The target is a helix-turn-helix transcriptional regulator from Blautia.

Target sequence: MGKSPILKESERRICMILKAARVNAGFSQSQVGKVLQVSKSTVSRWERGETPVDEKTKYKLSILYQVDLEQLEFKNQKEK

Starting nanobody, numbered sequentially along its chain: EVQLVESGGGLVQAGGSLRLSCVASGIISSRNYMAWYRQPPGNERDWVATIIRGHTFYADSVKGRFTVSRDNAKNTLYLQMNSLEPEDTATYYCWDQNRKIWGQGTLVTVSS

Co-folded model of the target and the binder:
């Protein structure tokens, strides 16, 4: 493998924004809302970074989308 | 190539119980997102329950009455349905989200 600007690529190369993870797993916002007992618009707000996602919900999303939590990018959480 | 086959449907009186089975022709692991859906007569297919990595999720209409489980050694997903009501009448489908495949369905009829 050639050299890349990200030195720990096996550990950090796959980061997915929340919307991309949902679409890749084949879920609509409505389906996610039903399973997590929130509105479709809450899911939309999470994806736009308008509403923070609590740690319990982040974990459930990682389970549903089958992506390690460290590989999911939550816009609001990065503000810290 | 993996196929899902549901069984265990039938006619049952209100208040009764049924256990549905969904047998996969290939390996289903704890990593597989497996779900039950149902389609009442003349209506859209609607989500019932999900199991993934030992976590379970239920539609509000079935919480406390239905239990989803799996036996990985048998490649089988189960739905235990208790306290059945006429509104539970539907064709029940098994779904593998990872493979994007449906079973053929099993009919549950709940009479009063």
């Amino acid at each position: 493998m050639g050299k890349s600007p990200i030195l720990k690529e096996s550990e950090r190369r796959i980061c997915m924004i929340l919307k991309a993870a949902r679409v890749n797993a084949g879920f609509s916002q409505s389906q996610v809302g039903k399973v997590l007992q929130v509105s479709k618009s809450t899911v939309s707000r999470w994806e736009r970074g308008e509403t923070p996602v609590d740690e319990k919900t982040k974990y459930k999303l990682s389970i549903l989308y089958q992506v390690d939590l460290e590989q999911l990018e939550f816009k609001n959480q990065k503000e810290k | 190539e993996v196929q899902l086959v549901e069984s265990g449907g039938g006619l049952v009186q209100a208040g009764g119980s049924l256990r549905l089975s969904c047998v996969a022709s290939g390996i289903i692991s704890s990593r597989n997102y497996m779900a039950w859906y149902r389609q009442p007569p003349g209506n859209e297919r609607d989500w019932v329950a999900t199991i993934i990595r030992g976590h379970t999720f239920y539609a509000d209409s079935v919480k406390g009455r239905f239990t989803v489980s799996r036996d990985n050694a048998k490649n089988t997903l189960y739905l235990q349905m208790n306290s059945l009501e006429p509104e539970d009448t539907a064709t029940y489908y098994c779904w593998d989200q990872n493979r994007k495949i449906w079973g053929q369905g099993t009919l549950v009829t709940v009479s009063s």

All structures and binding changes described here are computed predictions, not measurements.

## Mutant 1: I52Y

I52Y is predicted to be very harmful to binding. In the starting binder, this CDR2 isoleucine rests against target Q66. With tyrosine, the binder cannot be placed reliably, perhaps because the ring needs more room than the site offers. The starting design remains the incumbent, the best so far and the parent of the next mutant.

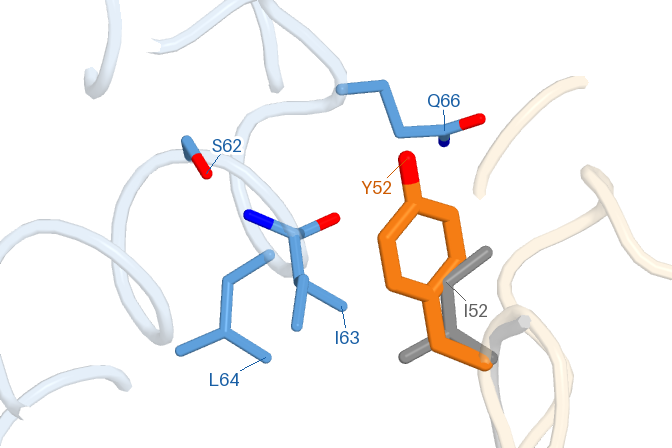
I52Y overlaid on the earlier pose, with the old side chain gray, the new one orange, and target S62, I63, L64 and Q66 blue. These views use one predicted model apiece and draw its polar contacts as dashes; the discussion ignores those that don't recur across predictions.

## Mutant 2: Y33P

The modelled interaction benefits greatly from Y33P. The CDR1 tyrosine touches target F27 and L64, whereas proline keeps only F27. Binder I52 takes over the L64 contact from F57, and in CDR3, Q97 and K100 gain hydrogen bonds to target Q31 and the G26 backbone, respectively. The compact ring may let the neighboring loops settle closer. This mutant becomes the incumbent.

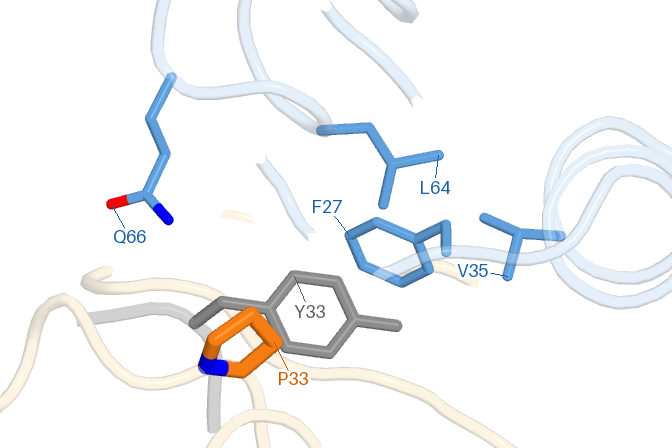
Y33P beside target F27, V35, L64 and Q66.

## Mutant 3: F57W

Consider F57W: it badly hurts predicted binding. The CDR2 phenylalanine lies against V35, K60 and I63 on the target's helices. Tryptophan loses K60, although binder K100 gains packing against target G26. The larger indole probably fits this surface less well, and the incumbent stays.

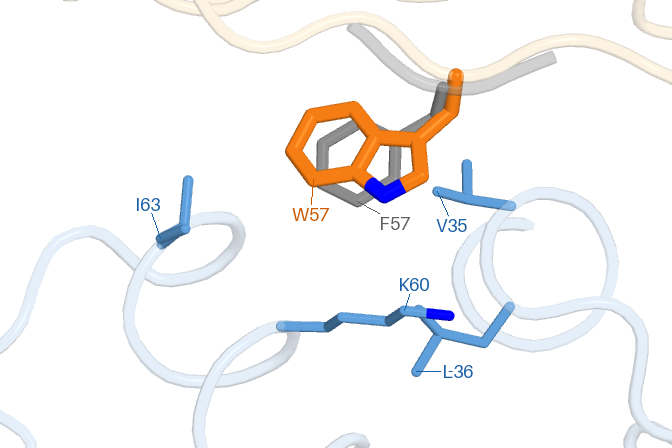
F57W among target V35, L36, K60 and I63.

## Mutant 4: F57Q + Q97I

Introducing F57Q + Q97I sharply decreases predicted affinity. The pair removes the aromatic ring at 57 and the CDR3 amide that hydrogen-bonds to target Q31 and the G26 backbone. No dependable binding arrangement emerges, and either loss could be responsible. Neither substitution is kept.

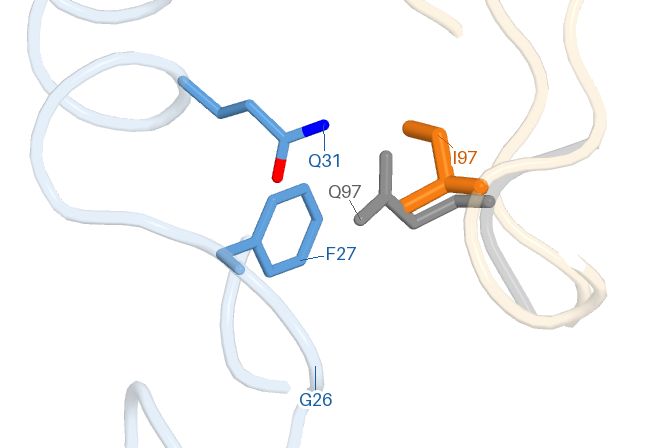
Q97I superimposed on the earlier pose, near target G26, F27 and Q31.

## Mutant 5: H55M + Q97N

With H55M + Q97N, the binder is expected to bind much less tightly. Methionine replaces a CDR2 ring that leans on target I63, while asparagine shortens the reach of the amide at 97. The mutant's placement is uncertain, and the two effects cannot be separated. The incumbent stands.

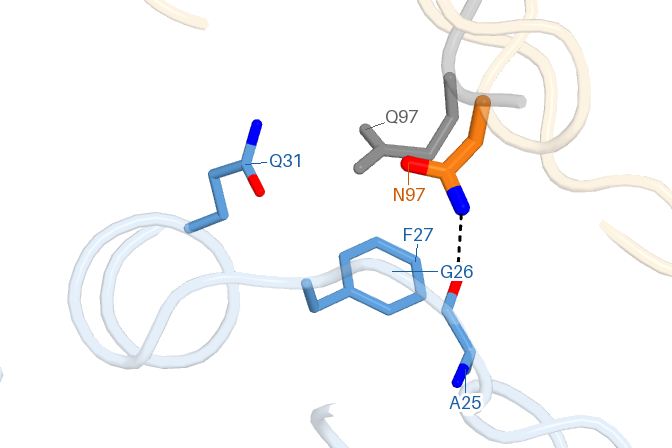
Q97N with target A25, G26, F27 and Q31.

## Mutant 6: P33R + K100Y

P33R + K100Y makes computed binding far weaker. A long, charged side chain replaces the proline against target F27, and a bulky ring replaces the lysine bonded to the target's G26 backbone. Either might disturb this loop's fit to the binder, but there is no trustworthy pose to inspect. Both are discarded.

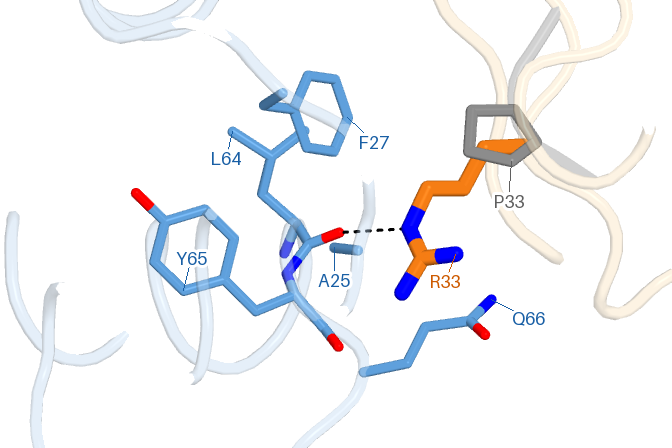
P33R near target A25, F27, L64, Y65 and Q66.

## Mutant 7: Q97S

For predicted binding, Q97S is severely detrimental. Glutamine lies along target F27 while hydrogen-bonding to G26 and Q31; with serine, the complex is poorly defined. Serine is also polar but much shorter, which suggests that reach matters here. Q97 stays.

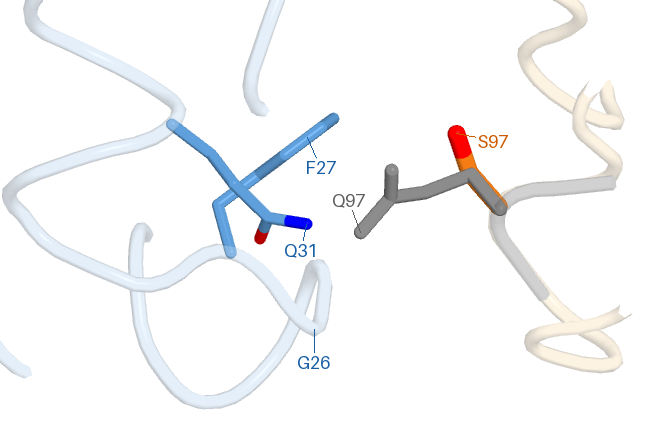
Q97S facing target G26, F27 and Q31.

## Mutant 8: T50V

The computed interaction suffers greatly with T50V. This CDR2 threonine only grazes target V35, and valine is nearly the same shape, yet the mutant finds no convincing pose. The target contacts do not explain the loss, though the hydroxyl may have a role within the binder. T50 is retained.

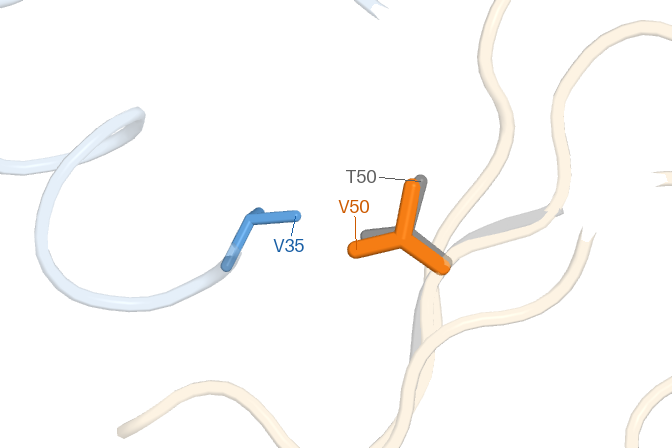
T50V laid onto the earlier pose, next to target V35.

## Mutant 9: I52V + A59V

Now take I52V + A59V: the pair helps predicted binding. V52 keeps the contact with target Q66 but gives up L64, and neighboring binder R53 now also rests on Q66. Residue 59 only brushes target Q37, before and after. A small resettling of CDR2 is plausible, but neither substitution can be credited alone. Both enter the incumbent.

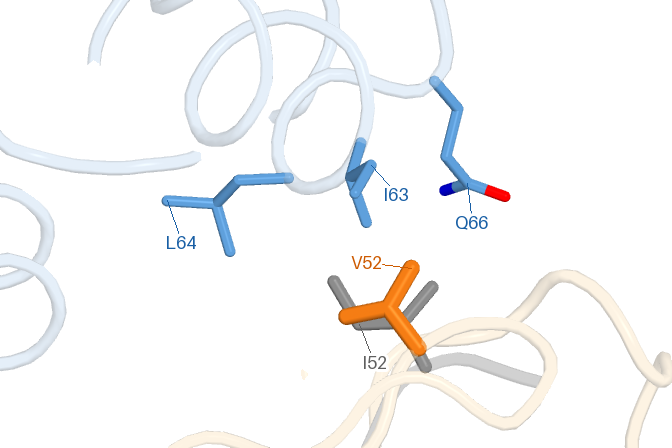
I52V beside target I63, L64 and Q66.

## Mutant 10: P33F

Introducing P33F greatly lowers modelled affinity. Phenylalanine keeps proline's contact with target F27 and adds L64, but binder R53 leaves target Q66, and binder Q97 loses its hydrogen bond to target Q31. Extra local packing apparently comes at the expense of the wider fit. Proline stays.

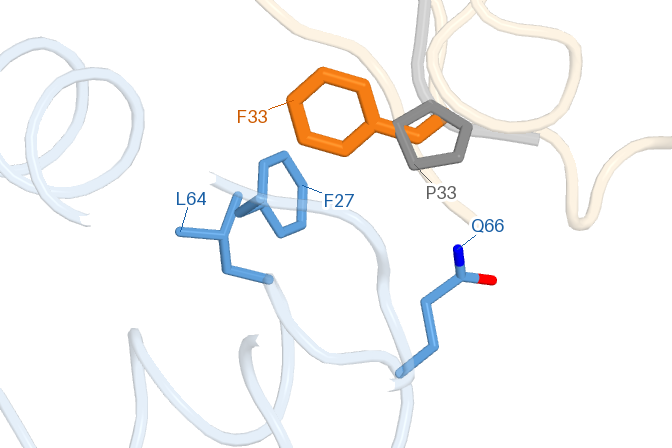
P33F with target F27, L64 and Q66.

## Mutant 11: F57Y

With F57Y, binding is expected to be far looser. Tyrosine still touches target V35 and K60 and adds a hydrogen bond to the K60 backbone, but loses I63; binder H55 meanwhile meets target Y59. The new bond may not repay the cost of stripping water from a hydroxyl and shifting the ring. The incumbent keeps F57.

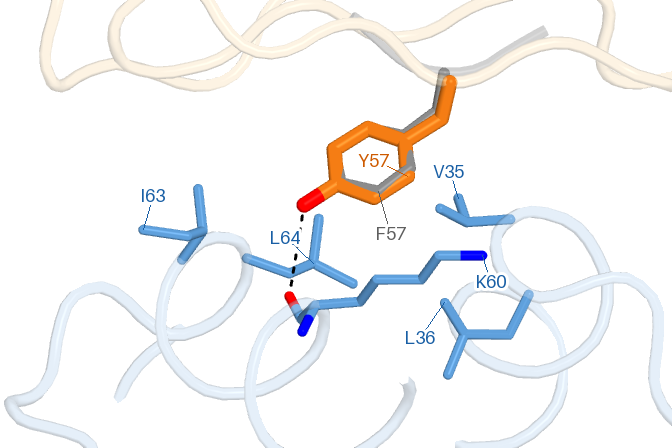
F57Y among target V35, L36, K60, I63 and L64.

## Mutant 12: V52W + K100M

V52W + K100M makes predicted binding much weaker. Valine's contact with target Q66 and lysine's bond to the target's G26 backbone give way to an unresolved interface. Crowding at 52 would agree with I52Y, but methionine also lacks lysine's hydrogen-bonding amine. Neither is carried forward.

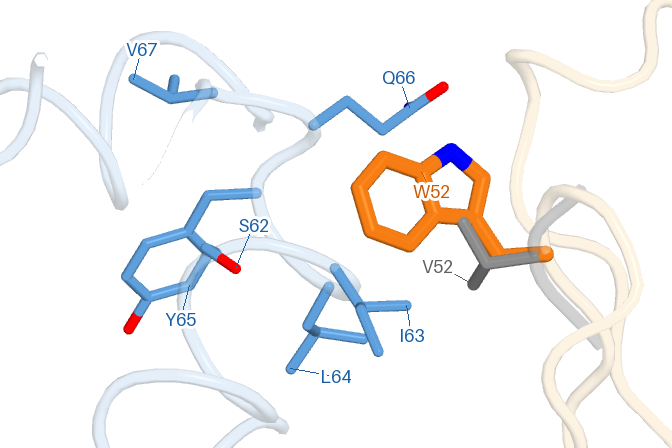
V52W overlaid on the earlier pose, with target residues S62 through V67.

## Mutant 13: R31H

For modelled binding, R31H is essentially inconsequential. Both arginine and histidine at this CDR1 position make a backbone hydrogen bond to target Q66, which probably explains why the exchange of side chains matters so little. The incumbent retains R31.

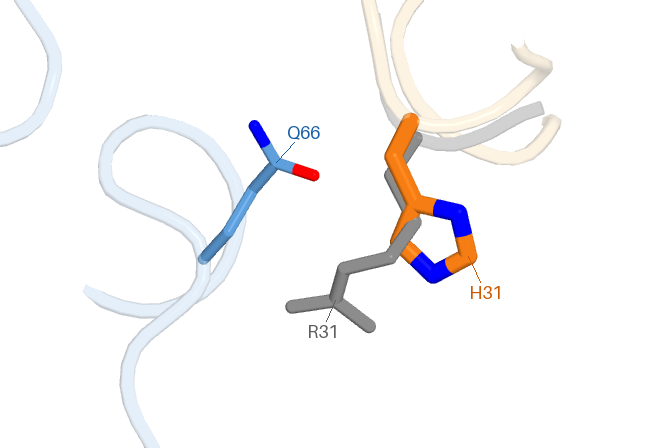
R31H next to target Q66.

## Mutant 14: P33Y

The predicted interaction suffers heavily from P33Y, a return to the starting residue. Tyrosine adds target L64 to the F27 contact, and binder H55 and Q97 gain hydrogen bonds to target Y59 and the A25 backbone, respectively. However, binder R53, Q97 and K100 lose their respective links to target Q66, Q31 and G26. As with P33F, bulk here seems to disturb more useful contacts elsewhere. The incumbent holds.

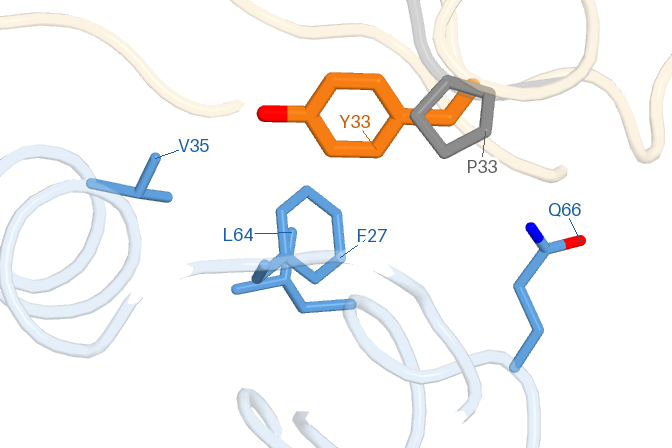
P33Y beside target F27, V35, L64 and Q66.

## Mutant 15: Q97H

Consider Q97H: it improves predicted binding. Histidine preserves glutamine's packing against target F27 and its bond to the G26 backbone, and trades the Q31 bond for one to the A25 backbone. The imidazole may suit this target loop because it holds its polar atoms in a flat, rigid ring, with a reach that serine lacks. The substitution joins the incumbent.

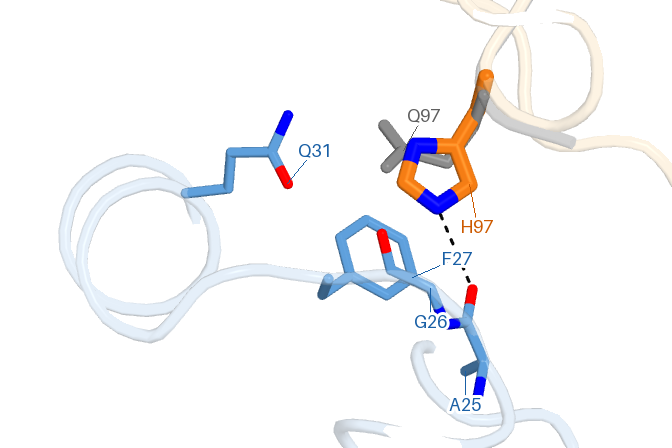
Q97H facing target A25, G26, F27 and Q31.

## Mutant 16: G54S

Introducing G54S leaves computed affinity about unchanged. Neither glycine nor serine at this CDR2 position makes a persistent contact with the target, so the small added side chain probably has little to gain or disturb. G54 remains.

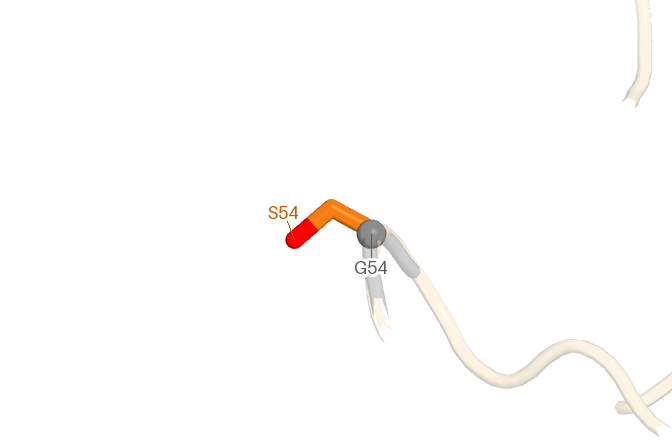
G54S, with no target residue near enough to be drawn.

## What the predictions favor

The best design overall carries Y33P + I52V + A59V + Q97H. It is predicted to bind far better than the starting nanobody, through a confidently modelled interface.

Final sequence: EVQLVESGGGLVQAGGSLRLSCVASGIISSRNPMAWYRQPPGNERDWVATIVRGHTFYVDSVKGRFTVSRDNAKNTLYLQMNSLEPEDTATYYCWDHNRKIWGQGTLVTVSS

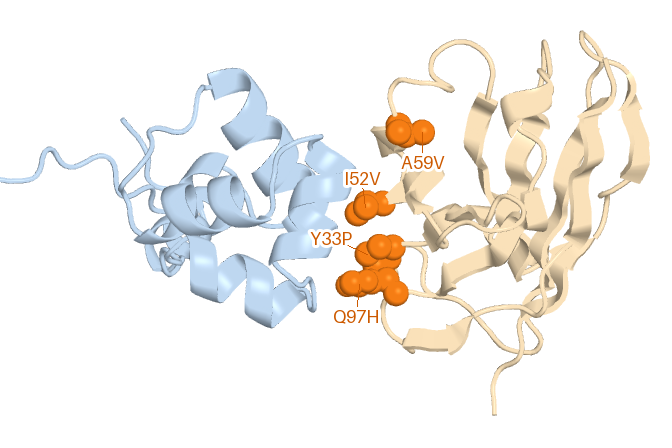
The whole final complex, with the target pale blue, the binder pale orange, and side chains that differ from the start as orange spheres.

At the target's A25–F27 segment, the predictions favor compact packing alongside hydrogen bonds to the backbone. Proline at binder position 33 does much better than phenylalanine or tyrosine. Position 97 appears to need a polar side chain with sufficient reach, histidine ahead of glutamine and serine far behind. Binder K100 also bonds to target G26, although its contribution is never isolated.

On the helical surface formed by target V35, K60 and I63, the favored residue at binder position 57 is phenylalanine, with H55 beside it on I63. Around target Q66, the binder uses the backbone of R31 and packing by V52 and R53. A modest aliphatic side chain is preferred at 52, with valine's advantage seen only together with A59V. In the framework, D46 forms a salt bridge with target K34 and W47 lies against target K34 and V35; neither is tested by substitution.

The predictions argue against aromatic bulk at binder positions 33 and 52, an enlarged or hydroxylated ring at 57, a short side chain at 97, and valine in place of T50. They reward the fit of the whole interface over any single added contact.